# Mutating a minibinder against a DUF460 domain-containing protein

The target is a DUF460 domain-containing protein from Thermoproteota.

Target sequence: MVAIDYSRSFKYIGLVAAREHVIKRSSFLNRASWVKHVADLPRREKLVYLRRFPSRLARVLEYLVHVKWFNSVEACNTFIKTLNPAIVVVDPKLHLHIDYPRRILEDEVKKRYEKILALLADNIAYYSYWALEVREKLEELRRILK

Starting binder sequence: MSDREYVITFFAPEDGRRPPSALVYSNDPDESTFREIPLPGFRLDTDAEIEAAAAELRRRLGAPVRVIRD

All structures and binding outcomes described here are computed predictions, not measurements.

1. According to the prediction, F11L makes the binder better at holding the target. In the binder's first strand, F11 rests against A58 on a target helix, whereas the leucine lies against S55, a turn earlier. The binder's T33 also loses a hydrogen bond to target K68. A smaller hydrophobic side chain may sit more comfortably against this helix. F11L is kept, and this design becomes the baseline for comparison.

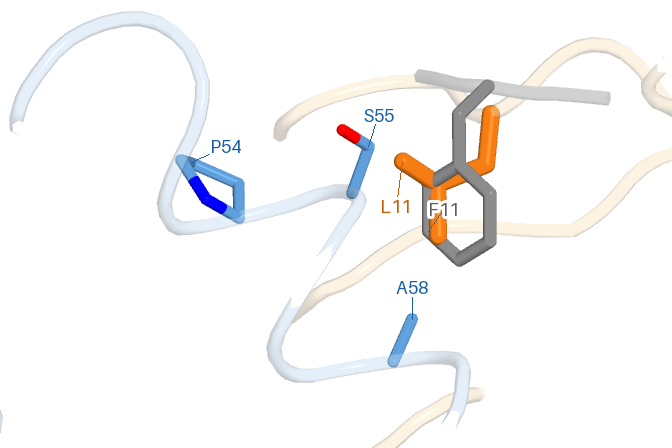
F11L near target P54, S55 and A58, with the old side chain in gray, the new one in orange and target residues in blue. Throughout, dashed lines are the polar contacts of just the one model drawn; a bond that most other predictions lack is treated as absent in the text.

2. T9D and R35V, placed together in the baseline, shift predicted binding sharply for the worse. In the first strand, D9 keeps the threonine's contact with target P54 and adds a hydrogen bond to Y127 and a salt bridge to R135. Position 35, in the third strand, only grazes target L61 as either residue. The new polar contacts may not repay the cost of taking a carboxylate out of water, but either mutation could be responsible. Both are dropped.

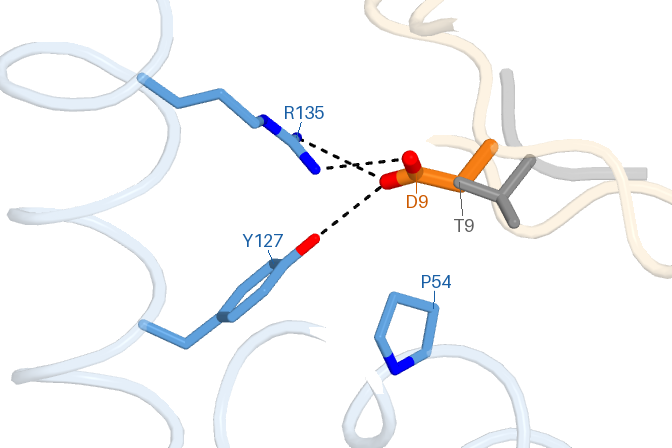
T9D with target P54, Y127 and R135.

3. With P29S and R35W in place, modelled binding is much weaker than for the baseline. The binder's loop residue P29 lies against target W69 and N71; serine hydrogen-bonds to N71 but gives up the tryptophan. W35, like the arginine, scarcely reaches target L61. Losing the proline's rigidity and ring contact could matter, but this pair and the previous one both remove R35, so the blame cannot be assigned. Neither mutation is kept.

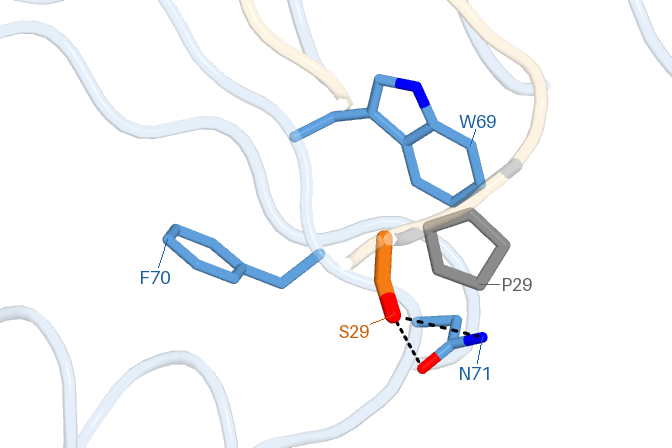
P29S with target W69, F70 and N71.

4. The prediction has L11E making the binder worse at holding the target. The leucine's contact with target S55 gives way to a glutamate that only brushes S55 and A58. Taken with trial 1, this suggests that the site prefers a moderately sized nonpolar side chain to either a large ring or an acid. L11 stays.

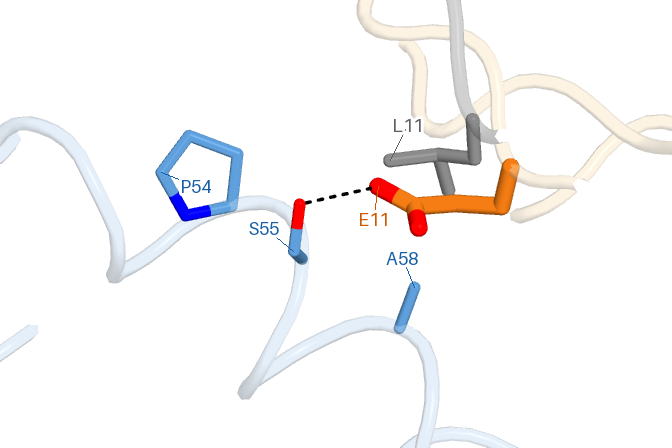
L11E beside target P54, S55 and A58.

5. D70L leaves predicted binding about where it was. At the binder's C-terminus, the baseline's aspartate is only marginally in contact with target R135, and the leucine is just as tenuously near R51. Neither is well engaged, which probably explains why removing the side-chain charge matters so little. The baseline is unchanged.

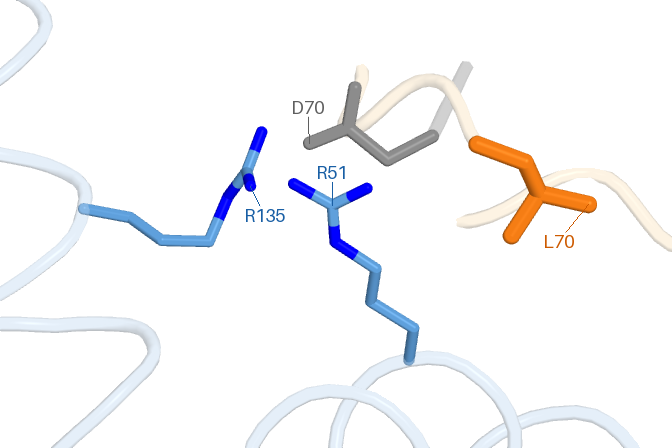
D70L with target R51 and R135.

6. With N27A, computed binding is weaker than for the baseline. This binder loop position sits at the fringe of target W69 and L132 before and after, so direct contacts do not explain the loss. Asparagine may help shape the loop following the second strand. N27 is retained.

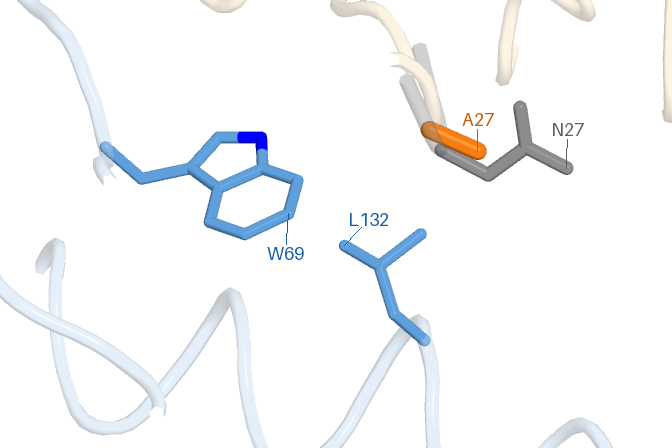
N27A near target W69 and L132.

7. According to the prediction, S32N makes the binder no better or worse at holding the target. Both loop residues lie against target W69 and hydrogen-bond to its backbone, including through their own main chain. The asparagine adds contact with target K68, to no evident benefit. The preserved hydrogen bonding seems to be what counts, and S32 stays.

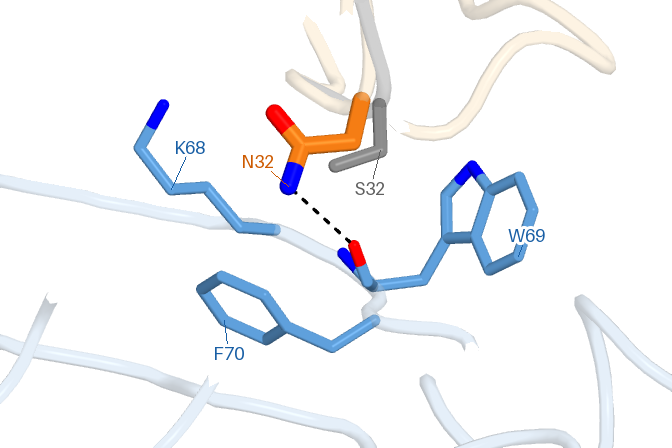
S32N with target K68, W69 and F70.

8. F34E, introduced into the baseline, is a severe setback for predicted binding. From a binder loop, F34 nestles among target L57, V67, I124 and Y127, while its backbone pairs with that of V67. The glutamate variant cannot be placed reliably on the target, so it has no contacts to interpret. A charge in place of the ring is presumably very costly in such a hydrophobic pocket. The mutation is discarded.

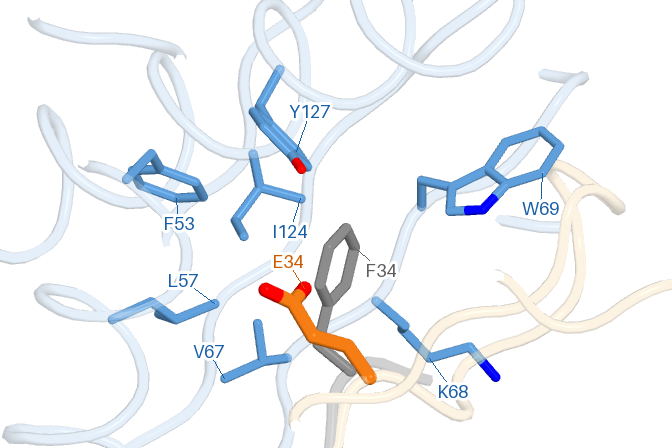
F34E laid onto the baseline's pose, with target F53, L57, V67, K68, W69, I124 and Y127.

9. With T33L in place, predicted binding is far weaker than for the baseline, and no dependable binding mode emerges. T33 makes only slight contact with target V67 and K68, which hardly accounts for so large an effect. It does sit between binder S32 and F34, both bonded to the target's backbone, and a β-branched threonine may favor the extended shape that this pairing needs. T33 stays.

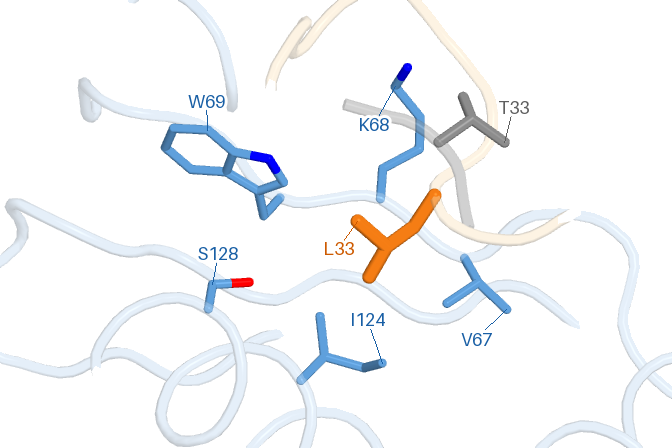
T33L with target V67, K68, W69, I124 and S128.

10. In the model, T33N with F34L makes the binder much worse at holding the target. Again the complex is too uncertain to read. Asparagine is polar but lacks threonine's β-branching, and leucine is hydrophobic but may not fill the pocket around target L57 and I124 as phenylalanine does. Their effects cannot be separated, and both are dropped.

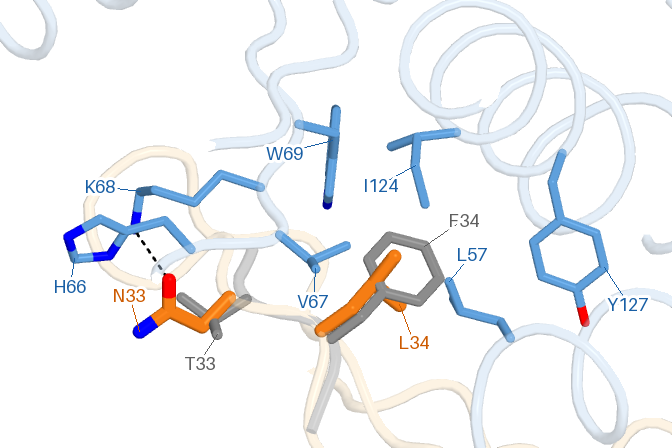
T33N and F34L with target L57, H66, V67, K68, W69, I124 and Y127.

11. S26N shifts modelled binding strongly in the unfavorable direction. S26, in the binder's second strand, makes a backbone hydrogen bond to target W69. With asparagine that bond disappears, as do the contacts of binder P29 with W69 and binder Y25 with target A131. The larger side chain probably disturbs the local backbone and loosens its neighbors' fit. S26 is retained.

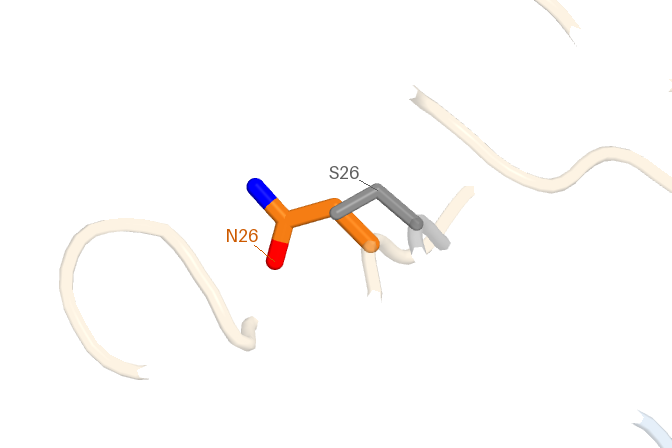
Close-up of S26N, with no target residue near enough to be drawn.

12. With T33M, expected binding falls far below that of the baseline, and the binder has no trustworthy placement. A flexible, unbranched side chain thus does no better than leucine. Every replacement so far removes both the hydroxyl and the β-branch, so either feature could be what the segment facing target V67 and K68 needs. The threonine stays.

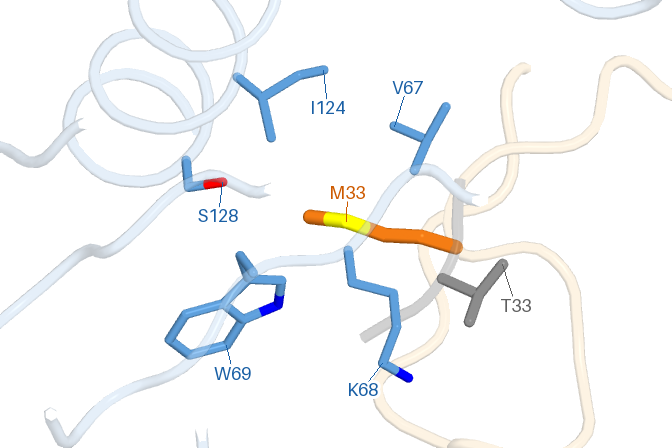
T33M with target V67, K68, W69, I124 and S128.

13. According to the prediction, Y25K makes the binder far worse at holding the target. From the second strand, Y25 lies against target Y127, A131 and L132 and hydrogen-bonds to Y127 and R135. The lysine variant yields no credible complex. A likely reason is that it brings a positive charge onto a largely nonpolar patch, close to R135. It is not carried forward.

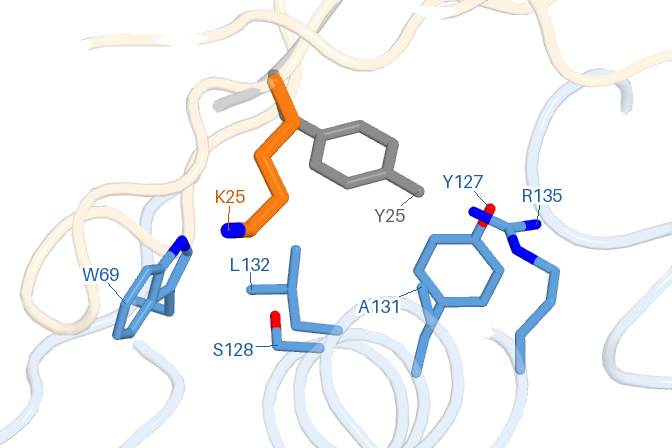
Y25K laid onto the baseline's pose, with target W69, Y127, S128, A131, L132 and R135.

14. T9A and E36V, placed together in the baseline, shift predicted binding favorably. Alanine preserves the threonine's contact with target P54. In the third strand, E36 only skims target A58 and L61, whereas valine settles against A58, which binder L11 now also reaches. Both mutations present a more nonpolar face to this helix, a plausible source of the gain, though neither is tested alone. The pair joins the baseline.

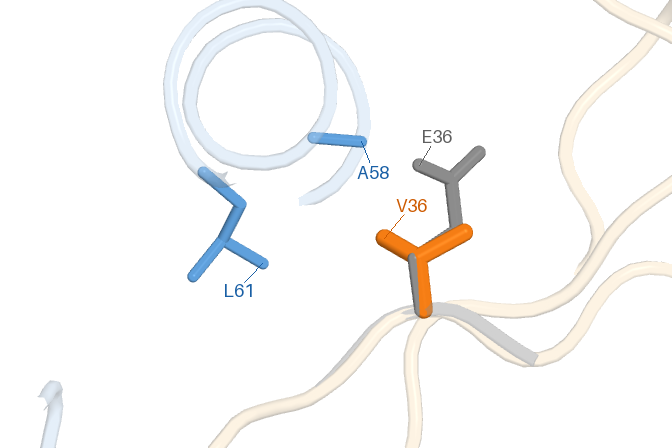
E36V beside target A58 and L61.

15. With D70L in this updated baseline, computed binding is about the same. The leucine now rests against target R51, which the aspartate hardly reaches, while binder Y25 loses its hydrogen bond to target Y127 and gains contact with W69 and S128. As in trial 5, the terminus appears tolerant. D70 stays.

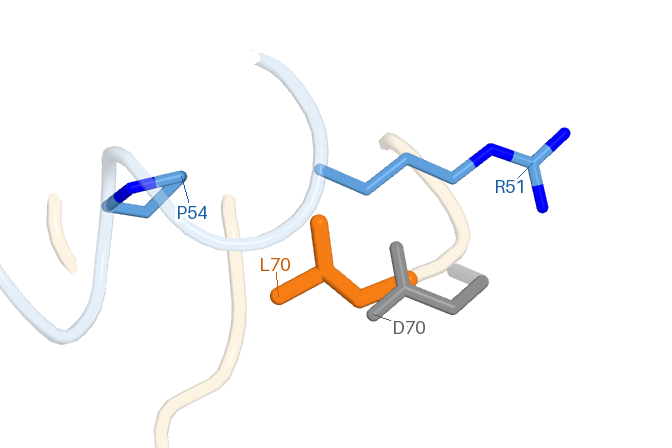
D70L with target R51 and P54.

16. F34M together with R66Y is predicted to make the binder much worse at holding the target. Methionine keeps the backbone bond to target V67 and touches V67 and I124, but loses L57, W69 and Y127. In the binder's fourth strand, R66 gives up salt bridges to target E136 and E139 for a tyrosine lying against R135. Binder Y25 also loses its hydrogen bonds to target Y127 and R135. An underfilled pocket and lost charge pairing could each contribute, and both mutations are dropped.

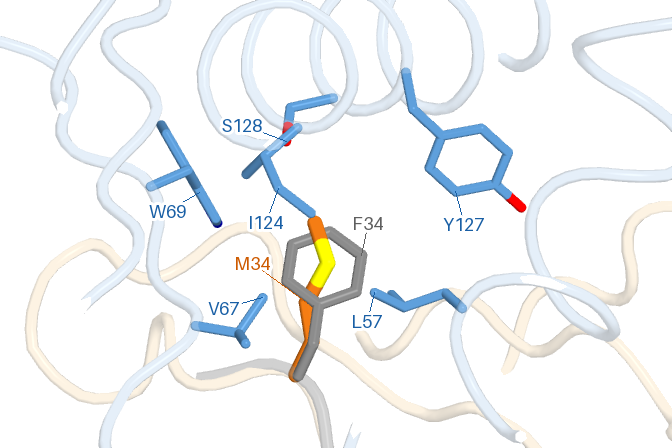
F34M with target L57, V67, W69, I124, Y127 and S128.

17. R18K leaves modelled binding essentially where it was. The arginine, in a binder loop, is only loosely associated with target S55, A58 and R59. The lysine approaches the like-charged target R31 as binder R17 moves away from it, so one possible repulsion seems simply to replace another. R18 remains.

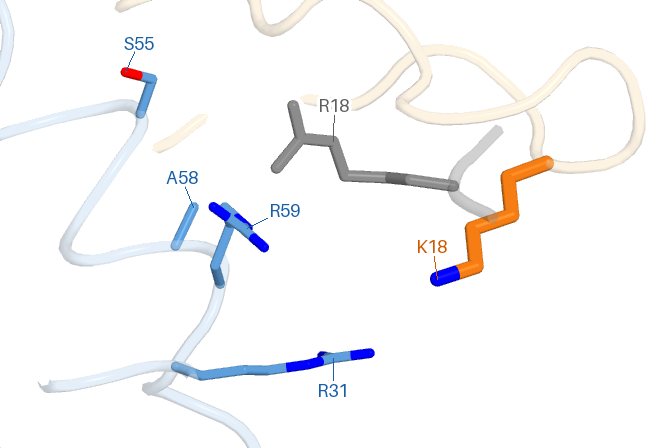
R18K with target R31, S55, A58 and R59.

18. With Y25V in place, predicted binding is stronger than for the baseline. Valine gives up the tyrosine's hydrogen bonds and close packing, and only grazes target W69 and L132. Elsewhere, binder V7 gains contact with target L132, V36 reaches L61, and L11 moves from A58 toward P54, although binder E14 loses a salt bridge to target R59. A compact, strand-favoring residue may let the sheet seat better. The result with lysine in trial 13 then probably reflects its charge more than the missing ring. Y25V is kept.

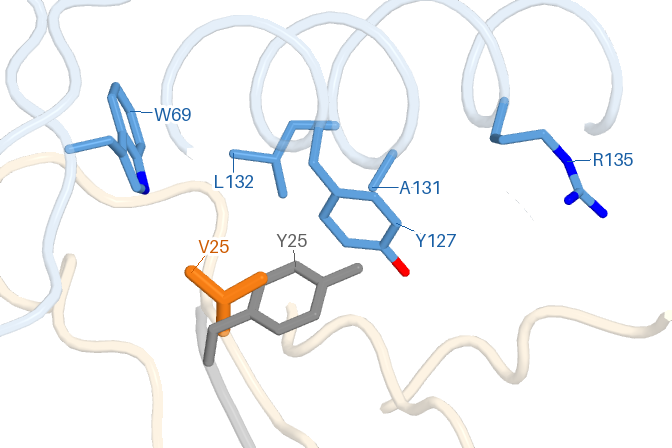
Y25V with target W69, Y127, A131, L132 and R135.

The best design overall carries T9A, F11L, Y25V and E36V. It is predicted to bind far better than the starting design, with a confidently modelled interface.

Final binder sequence: MSDREYVIAFLAPEDGRRPPSALVVSNDPDESTFRVIPLPGFRLDTDAEIEAAAAELRRRLGAPVRVIRD

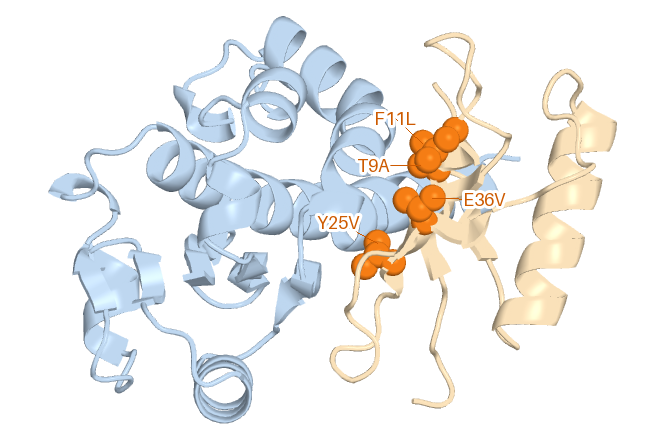
The whole final complex, with the target in pale blue, the binder in pale orange and side chains that differ from the start as orange spheres.

The predictions favor a binder that pairs its backbone with the target's V67–W69 strand and fills the neighboring hydrophobic pocket. Binder S26, S32 and F34 supply the backbone hydrogen bonds, and the F34 ring sits among target L57, V67, I124 and Y127. Phenylalanine at 34, threonine at 33, serine at 26 and asparagine at 27 are best preserved, the last three apparently for local shape, while position 32 accepts serine or asparagine. Binder P29 covers target W69, and R66 lies near the acidic E136 and E139. These and R35 are prudent to keep, though each is changed only alongside another mutation.

Against the target helix from P54 to L61, the models favor small to medium nonpolar side chains, as in binder A9, L11, L23 and V36. Valine is also preferred at 25, with binder V7 and I68 meeting the target's W130–L132 stretch. The clearest things to avoid are an acid at 11 or 34 and a lysine at 25, whereas the swaps tried at 18 and 70 make little predicted difference. Extra hydrogen bonds and salt bridges do not by themselves signal improvement; close nonpolar fit and intact backbone pairing appear to matter more.